# Shaping an antibody interface against a DUF721 domain-containing protein

The target is a DUF721 domain-containing protein from Actinomycetota, possibly a single domain of it: MNREPEKINPNNNSLGINFKNSKKIENYITNSHYKWAEDVVAGPVLGDTLVVYVDNSRVKKIVQLDEQNLLINIEKNTKISLKNIDIQISNLKQ

The starting antibody Fv, with heavy (H:) and light (L:) chains each numbered sequentially: VH: QVQLQQSGAELVKPGASVKLSCTPSGFYYPSAQVQWVKQRPEQGLEWIGRITYGNGRTKYDPKFQGKATITADTSSNTAYLQLSSLTSEDTAVYYCASSDSEDDDVLENDYWGQGTTVTVSS VL: DIEMTQSPSSLGVSVGEKVTMSCKSSQNNVLKILLALSQAWYQQKPGQSPKLLIYWATNRYSGVPDRFTGTGSGTDFTLTISSVKAEDLAVYYCQQHFRHTLTFGAGTKLELK

Co-folded model of the target and the binder:
């Protein structure tokens, strides 16, 4: 019925996305020395999970190998504690 | 309070090269990126590219591949934009912009240099 | 390659009018909220550097009056000025980033009638 776009509250939205933490982690990954850092799109932080978008299964596997190291380094550098990373394959070639 | 200080205006001949600088004047956290933006007279903003201080990586808009080279000196946090093989199309104001905030809430380009005018005269 | 399409290219207004301008991203294969996270509006007055106005699609930057409202999600974003003041006469640029690149729209020029 209502066709207006949903307003977004960057700290407390109905989808459970933490915008501040999402941007902090995106910035960390962008500044990191991970060889895959420019091959991914850092997605939202949903609760204790970081979403990461990748182009294909090869990049997904590379990121998976670094998952525990990434979680440790995120906490060390941003003070954000996460439990896991949800790596989703998506068409990023736009 | 952070300000980005850009180098002075340039009057140059076609075919020459120019190197512009952008230096923070205040506290500046080195985790930032520096963006370079072109604005031709009475035209819009065009993103040229950026450099990431944490790893030295650059990214360019395809239109500026081969035209622009972005570098940085991480000891001073000075970023540079070099433009080569200048033509009249390169006459513009060039801005640097960055996100460097003690405010954890904003990681967007909220600091802009004053702009450097480059005039390519025949 | 993201394109940001702004409309209108210019607007003639009187002081006190409500104005709305729009920006549409060509990106369509990423979660809508991620596009909002990466969207901003800038104001540029004649002879001045651009200034951040709205970030994360809806958040006013520090010092921005509450007459400025950003809305939108997905690929469609709107900037509204509820009651224009003479000091608001400027060019407004939308901007979005994706895959470590930035894209500006062509701008919307706000002029007095």
């Amino acid at each position: 019925m209502n066709r207006e776009p949903e307003k977004i509250n960057p700290n407390n939205n109905s989808l459970g996305i933490n915008f501040k933490n999402s941007k902090k982690i995106e910035n960390y990954i962008t500044n990191s020395h991970y060889k895959w850092a420019e091959d991914v799109v850092a997605g939202p932080v949903l609760g204790d999970t970081l979403v990461v978008y990748v182009d294909n299964s090869r990049v997904k596997k590379i990121v998976q190998l670094d998952e525990q190291n990434l979680l440790i380094n995120i906490e060390k550098n941003t003070k954000i504690s996460l439990k896991n990373i949800d790596i989703q394959i998506s068409n990023l070639k736009q | 309070q952070v300000q980005l200080q850009q180098s002075g205006a340039e009057l140059v001949k076609p075919g020459a090269s120019v190197k512009l600088s952008c230096t923070p004047s205040g506290f500046y956290y080195p985790s930032a990126q520096v963006q370079w933006v072109k604005q031709r007279p009475e035209q819009g903003l065009e993103w040229i590219g950026r450099i990431t201080y944490g790893n030295g990586r650059t990214k360019y808009d395809p239109k500026f591949q081969g035209k622009a080279t972005i570098t940085a000196d991480t000891s001073s946090n000075t970023a540079y934009l070099q433009l080569s093989s200048l033509t009249s199309e390169d006459t513009a104001v060039y801005y640097c912009a960055s996100s460097d905030s003690e405010d954890d809430d904003v990681l967007e380009n909220d600091y802009w240099g004053q702009g450097t005018t480059v005039t390519v005269s025949s | 390659d993201i394109e940001m399409t702004q409309s209108p290219s210019s607007l003639g207004v009187s002081v006190g009018e409500k104005v709305t301008m729009s920006c549409k991203s060509s990106q369509n294969n990423v979660l809508k909220i991620l596009l909002a996270l990466s969207q901003a509006w800038y104001q540029q007055k004649p002879g001045q550097s651009p200034k951040l106005l709205i970030y994360w699609a809806t958040n006013r930057y520090s010092g921005v009056p509450d007459r400025f409202t950003g809305t939108g999600s997905g690929t469609d974003f709107t900037l509204t000025i509820s009651s224009v003041k003479a000091e608001d006469l400027a060019v407004y640029y939308c901007q979005q980033h994706f895959r470590h690149t930035l894209t500006f729209g062509a701008g919307t020029k706000l002029e007095l009638k």

All structures and binding effects described here are computed, not measured.

## The heavy-chain loops and their light-chain neighbours

What happens with N to G at position H:55, D to V at H:104 and E to M at H:108? H:N55 hydrogen-bonds to the target backbone at T30 and S32, while H:D104 and H:E108 form salt bridges with target K24 and K23.

The design ranks worse than the start, which remains the incumbent. H:G55 bonds to the backbone of target N31 and H:D105 takes over K23, but removing two acids beside lysines is plausibly costly.

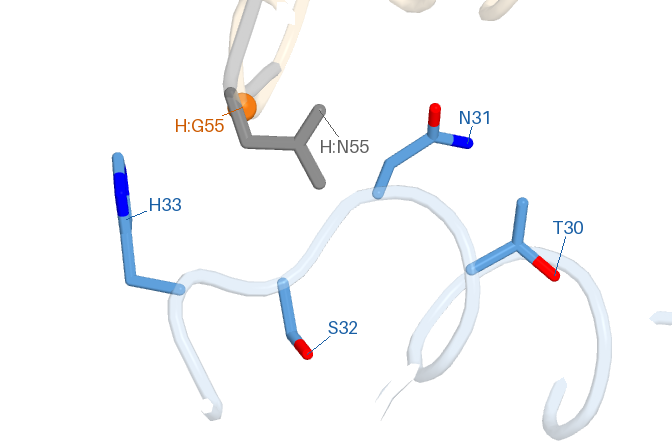
N to G at H:55, with the old side chain gray, the new residue orange, and target T30, N31, S32 and H33 blue. These views use one predicted model apiece and draw its polar contacts as dashes; the text follows the consensus of the predictions, so the two can differ.

How about E to A at position H:108, the partner of target K23, with L to W at L:34, which rests against target G43 and Y53?

The predicted effect is negative. The salt bridge disappears, and the tryptophan leaves target Y53 to lie against S22, G43 and P44. Either change could be responsible.

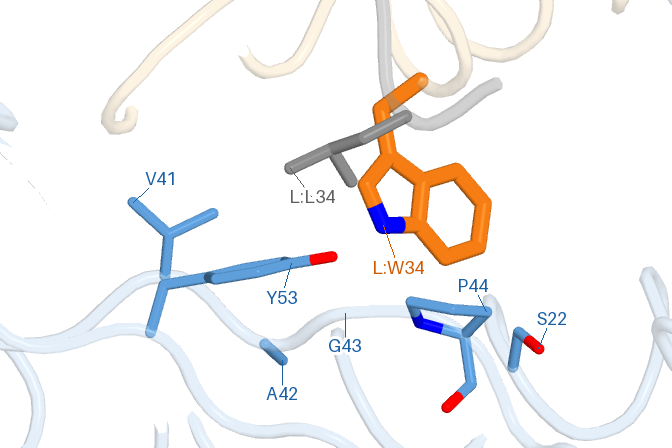
L to W at L:34, with target S22, G43, P44 and Y53.

What follows from N to K at position H:55, L to I at L:34 and H to I at L:100? The first two make the contacts already described; L:H100 lies against target T30 and E38 and bonds to the A37 backbone.

This is expected to be a much weaker binder. H:K55 meets target H33, L:I34 meets G43 and P44, and L:I100 keeps the histidine's packing. Hydrogen bonds to the target backbone vanish at both H:55 and L:100, a likely cost.

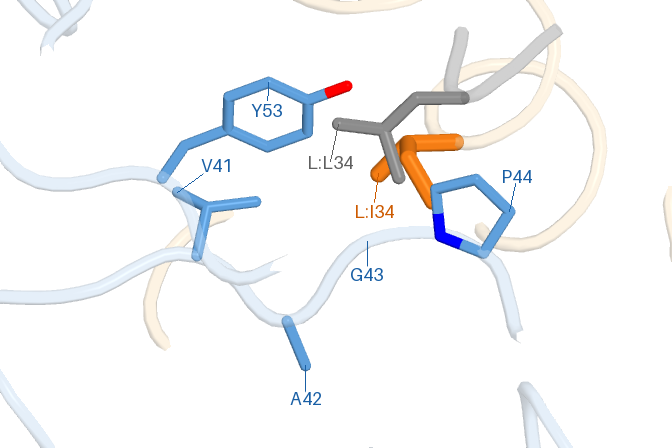
L to I at L:34, with target G43, P44 and Y53.

H:Q33 and H:Y53 only graze target T30 and N31, respectively. What comes of Q to F at position H:33 and Y to P at H:53?

The pair is predicted to be damaging. Neither new residue holds a contact, and the hold of L:T58 and L:N59 around target I8 and P10 rearranges. The contacts offer no clear cause, though proline may alter the loop's shape.

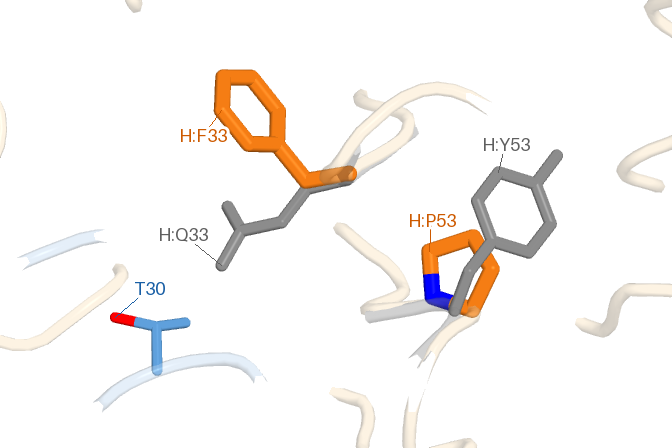
Q to F at H:33 and Y to P at H:53, with target T30.

How does the interface respond to G to D at position H:54 and H to W at L:97? The glycine's backbone bonds to target N31 and H33, and the histidine bonds to target K23.

It ranks far worse. Those bonds are lost, leaving only glancing contacts, and H:N55 releases target T30. The heavy-chain turn may need glycine's flexibility, and tryptophan may fit poorly among polar neighbours.

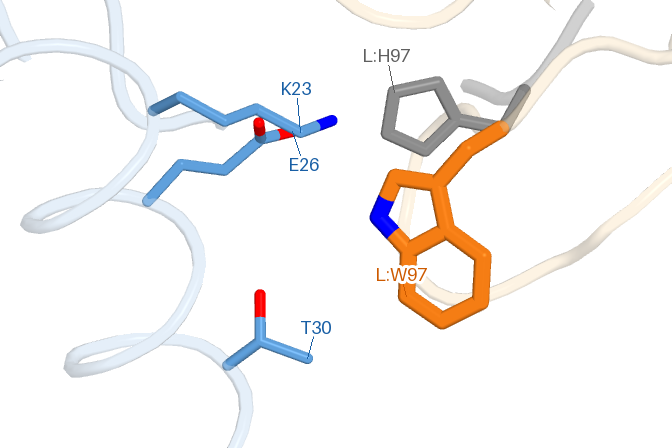
H to W at L:97, with target K23, E26 and T30.

And Y to V at position H:53, which skims target N31, with G to K at H:54, which bonds to N31 and H33?

A weaker binder is expected. Neither replacement keeps a contact, and although H:T52 gains a bond to target N31, H:N55 loses its bonds to T30 and S32. Mutations here appear to disturb the rest of the turn.

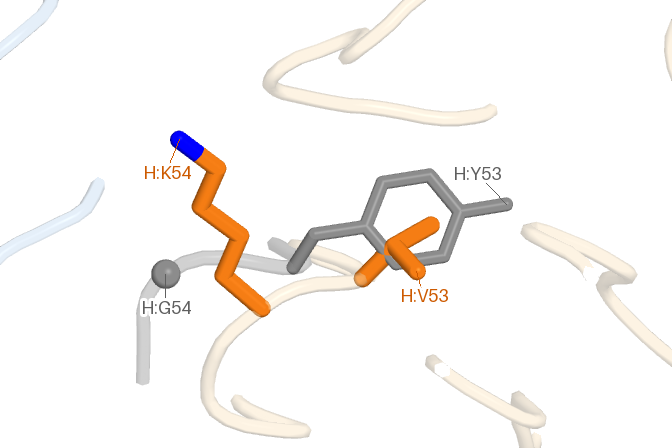
G to K at H:54 and Y to V at H:53, with the old binder laid onto the new pose and no target residue near enough to draw.

## CDR-H3 and the light-chain loops

Neither H:S101 nor L:L35 touches the target steadily. What do S to V at position H:101 and L to Y at L:35 do?

The design ranks better and becomes the incumbent, carrying both mutations forward. H:V101 now sits against target N27, and L:L37 gains a backbone hydrogen bond to target K23, while L:Y35 has no lasting contact. Valine may fill a small gap, but this step cannot separate the two mutations.

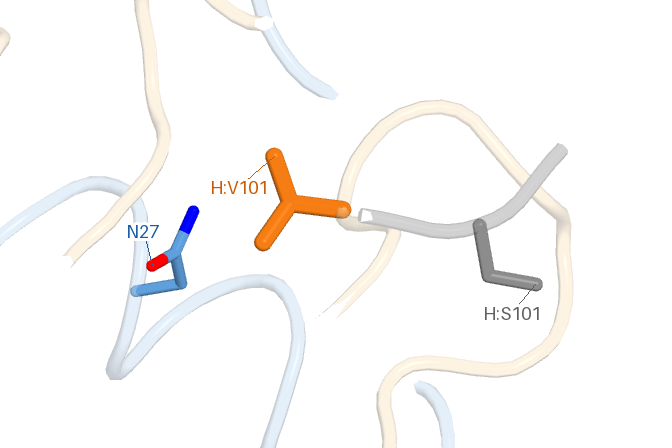
S to V at H:101 beside target N27, with the old binder laid onto the new pose.

What about V to T at position H:101, against target N27, with E to W at H:108, paired with target K23?

The predicted effect is strongly negative. The complex cannot be placed reliably, so its contacts cannot be read. Losing the glutamate is a reasonable suspect, given the methionine and alanine variants.

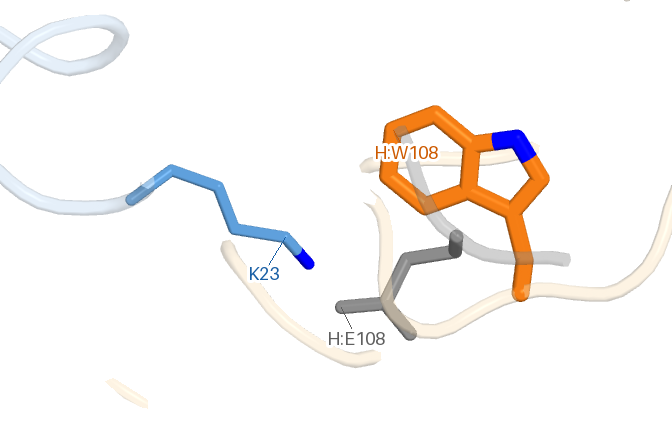
E to W at H:108, with target K23.

Where do Y to P at position H:53 and L to F at L:34 lead? The tyrosine brushes target N31, and the leucine covers target G43 and Y53.

The variant ranks worse. Proline holds no contact, and phenylalanine trades target Y53 for P44, as tryptophan and isoleucine do. Leucine's shape may matter here beyond its hydrophobicity, although proline could also be the cause.

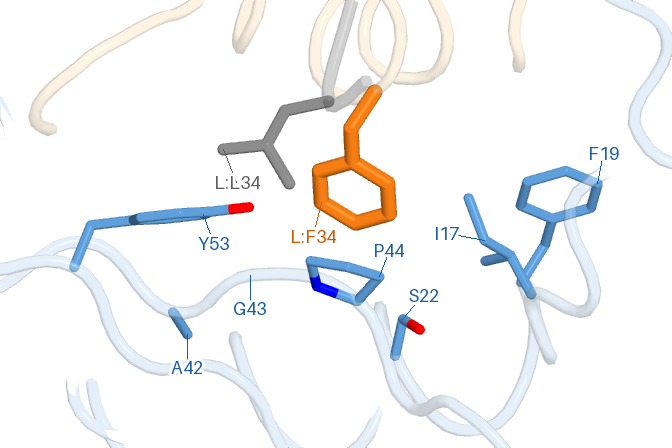
L to F at L:34, with target G43, P44 and Y53.

What results from N to Y at position H:109, R to A at L:99 and T to R at L:101? Only L:R99 engages the target, lying against V41 and L92 and forming a salt bridge with D55.

The ranking is essentially unchanged, and the incumbent stays. Alanine scarcely reaches target V41, and the other replacements hold no contacts. The salt bridge may be dispensable, or offset by a new bond from L:H100 to the target's V40 backbone.

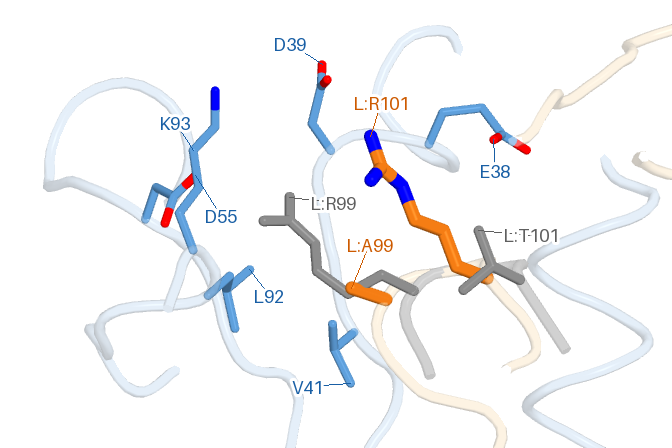
R to A at L:99 and T to R at L:101, with target V41, D55 and L92.

How do A to G at position L:36 and L to F at L:37 fare? The alanine skims target I8, P10 and F19; the leucine nestles among target F19, S22, K23 and P44, with a backbone bond to K23.

They are predicted to be damaging. Glycine has no steady contact, and phenylalanine reaches only target I8 and F19, suggesting that a flat ring fits the leucine's site poorly.

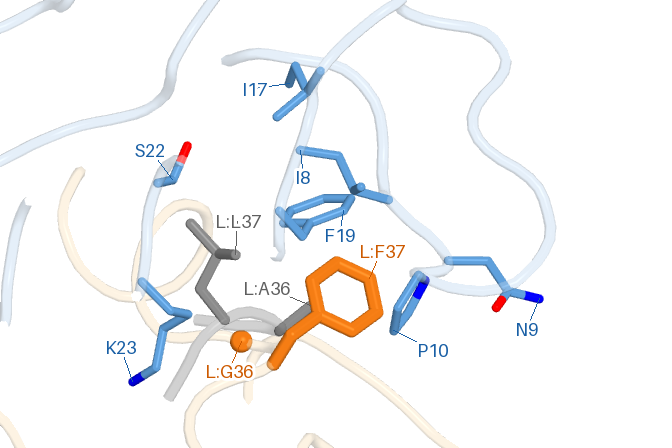
L to F at L:37 and A to G at L:36, with target I8, F19, S22 and K23.

What is the effect of V to I at position H:101, I to R at L:33 and T to S at L:58? On the target, the valine touches N27, the isoleucine I8 and I17, and the threonine P10 and N11.

The combination is predicted to be advantageous, and all three mutations enter the incumbent. L:R33 lies along target Y53 and hydrogen-bonds to S90, while H:I101 and L:S58 make only faint contacts. L:V30 gains target Y53 and L92, L:L31 leaves Y53, and L:L34 moves to V41. Arginine's long stem and polar tip may favor this resettling of CDR-L1, though its contribution is not isolated.

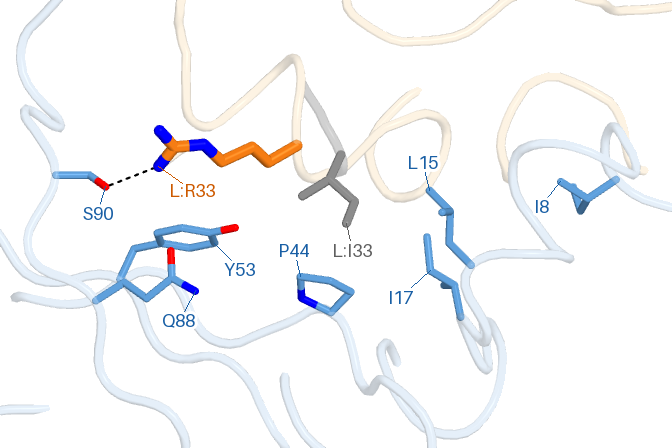
I to R at L:33, with target I8, I17, Y53 and S90.

## Around the target's helices

What happens with S to Y at position H:31, G to L at H:54 and L to H at H:107? The first two bond through their backbones to target N31, and the leucine leans on target K23 and K24.

The design ranks far worse than the incumbent. H:Y31 and H:L54 both press against target N31, but H:54 loses its bond, H:H107 disengages and the binder shifts. The added packing apparently cannot cover these losses.

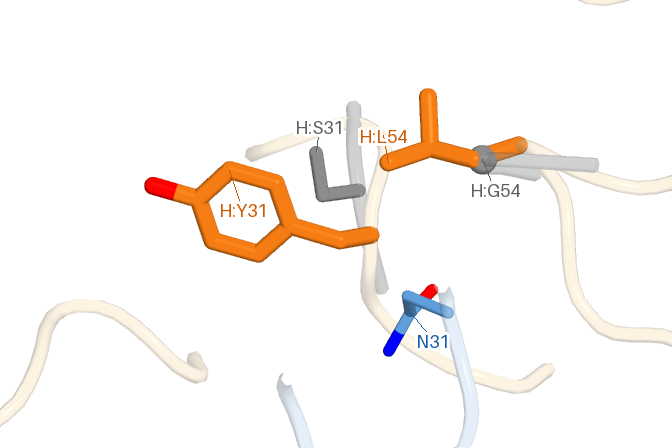
G to L at H:54 and S to Y at H:31, with target N31.

How about L to E at position H:107, L to W at L:34 and T to R at L:101? H:L107 touches target K23 and K24, L:L34 touches V41, and L:T101 has no steady partner.

A much weaker binder is expected. The pose moves, and tryptophan spreads over target S22 and A42 to P44. H:E107 pairs with neither lysine, and H:D105 loses its salt bridge to target K20. Position H:107 may be better suited to packing on the lysines' hydrocarbon stems than to matching their charge.

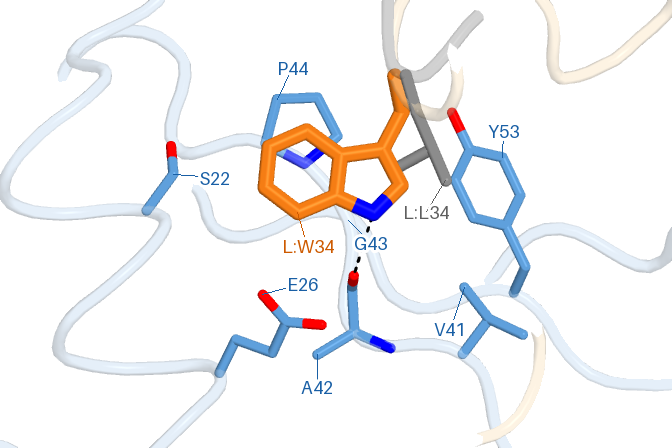
L to W at L:34, with target S22, V41, A42, G43 and P44.

What comes of A to F at position L:36, L to Y at L:37 and Y to F at L:55? The alanine grazes target F19, the leucine sits among F19, S22, K23 and P44, and the framework tyrosine holds no contact.

The predicted effect is strongly negative. L:F36 reaches target I8, while L:F55 stays unengaged. L:Y37 bonds to the target's A42 backbone but, like phenylalanine, gives up S22 and P44, again suggesting a poor fit for rings.

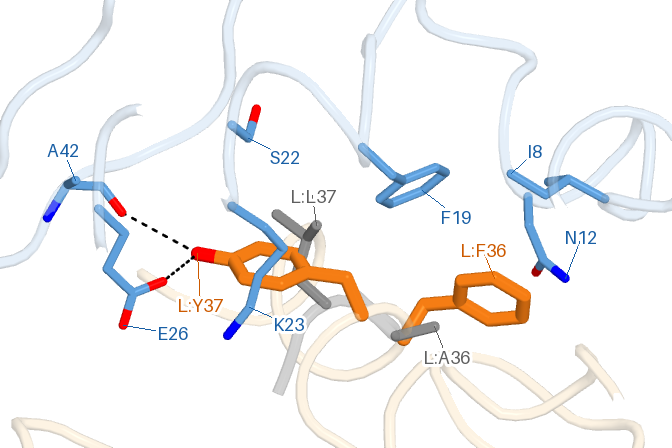
L to Y at L:37 and A to F at L:36, with target I8, F19, S22, K23 and A42.

And R to S at position H:57, I to L at H:101 and A to V at L:36? The arginine bonds to the target backbone at S32 and Y34 and rests on E38; the others lightly touch target N27 and F19, respectively.

This step is predicted to be highly damaging. Serine bonds to target E38, leucine meets N27, and valine meets L15 and F19, but the binder shifts and H:R50 loses its salt bridge with E38. Serine is probably too short to replace arginine's bonds to the backbone.

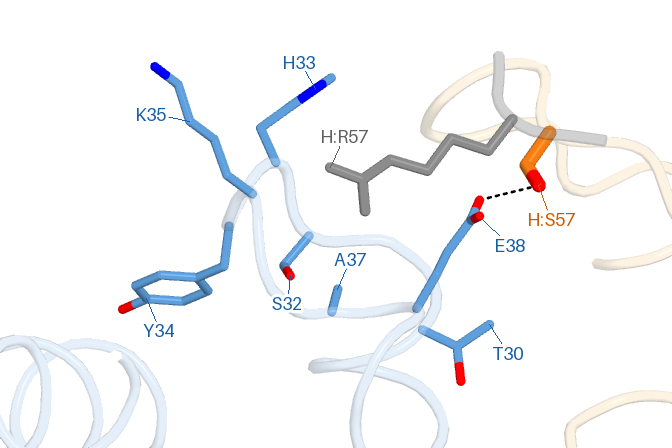
R to S at H:57, with target S32, Y34 and E38.

## The rim of the interface

What follows from G to L at position H:54, D to Y at H:104 and N to L at L:29? The glycine bonds to target N31, the aspartate now only brushes K20 and K24, and the asparagine skims Q94.

The variant ranks far worse. No dependable pose emerges to explain why, although the result agrees with the other replacements of H:G54.

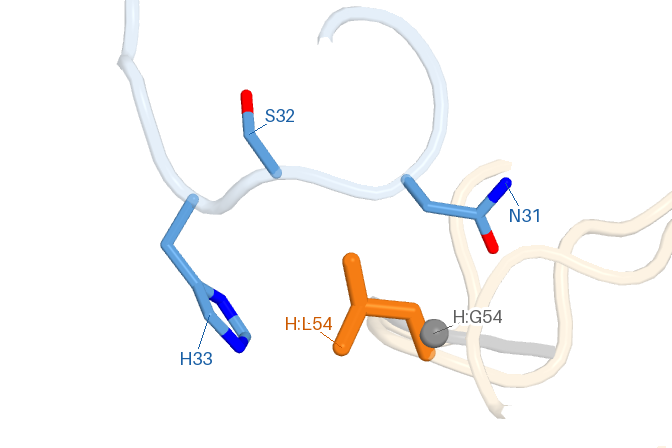
G to L at H:54 near target N31, S32 and H33, with the variant laid onto the earlier design's pose.

How do Q to T at position L:27, which grazes target Q94, and R to S at L:60, which has no steady contact, play out?

The predicted effect is negative. Neither new residue engages the target, yet the pose changes and L:R33 leaves target Y53 and S90. The effect seems indirect, and the local contacts do not explain it.

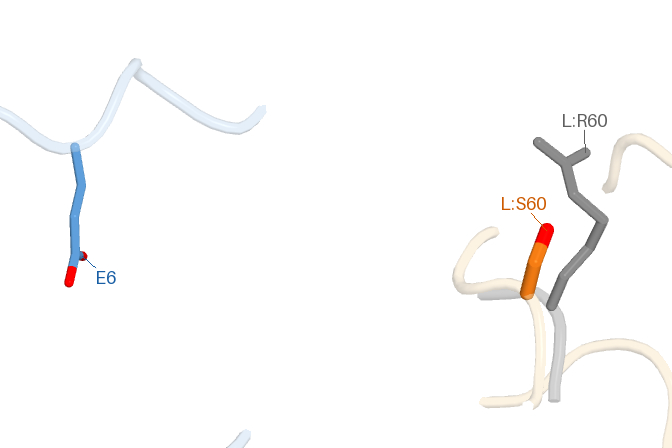
R to S at L:60, with target E6.

## The interface as a whole

The best design ranks far better than the start and has a confidently predicted interface. It carries S to I at position H:101 (by way of V), I to R at L:33, L to Y at L:35 and T to S at L:58.

Its sequence: VH: QVQLQQSGAELVKPGASVKLSCTPSGFYYPSAQVQWVKQRPEQGLEWIGRITYGNGRTKYDPKFQGKATITADTSSNTAYLQLSSLTSEDTAVYYCASSDIEDDDVLENDYWGQGTTVTVSS VL: DIEMTQSPSSLGVSVGEKVTMSCKSSQNNVLKRLYALSQAWYQQKPGQSPKLLIYWASNRYSGVPDRFTGTGSGTDFTLTISSVKAEDLAVYYCQQHFRHTLTFGAGTKLELK

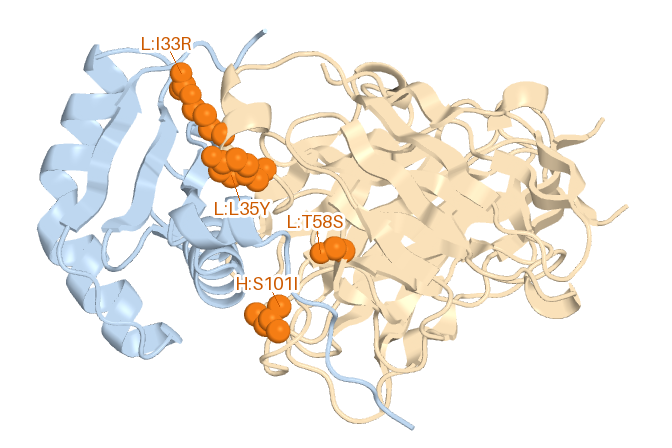
The whole final complex, with the target pale blue, the binder pale orange and side chains that differ from the start as orange spheres.

Because mutations always come in groups, each preference is an inference. On the heavy chain, the predictions favor glycine at H:54 and the hydrogen-bond donors H:N55 and H:R57 along target T30 to Y34, with H:R50 opposite E38. Target K20, K23 and K24 call for acids at H:105 and H:108 and an aliphatic side chain at H:107. Valine or isoleucine appears to suit H:101, near target N27.

On the light chain, they favor leucine at L:34 and L:37, arginine at L:33 against target Y53 and S90, and hydrogen-bonding histidines at L:97 and L:100. In the best design, aromatic packing comes from L:Y35 on target L15 and I17 and from L:W56 on F19, K20 and K23.

The predictions disfavor side chains at H:54, loss of the H:108 acid, polar residues at H:107, and aromatic rings at L:34 or L:37.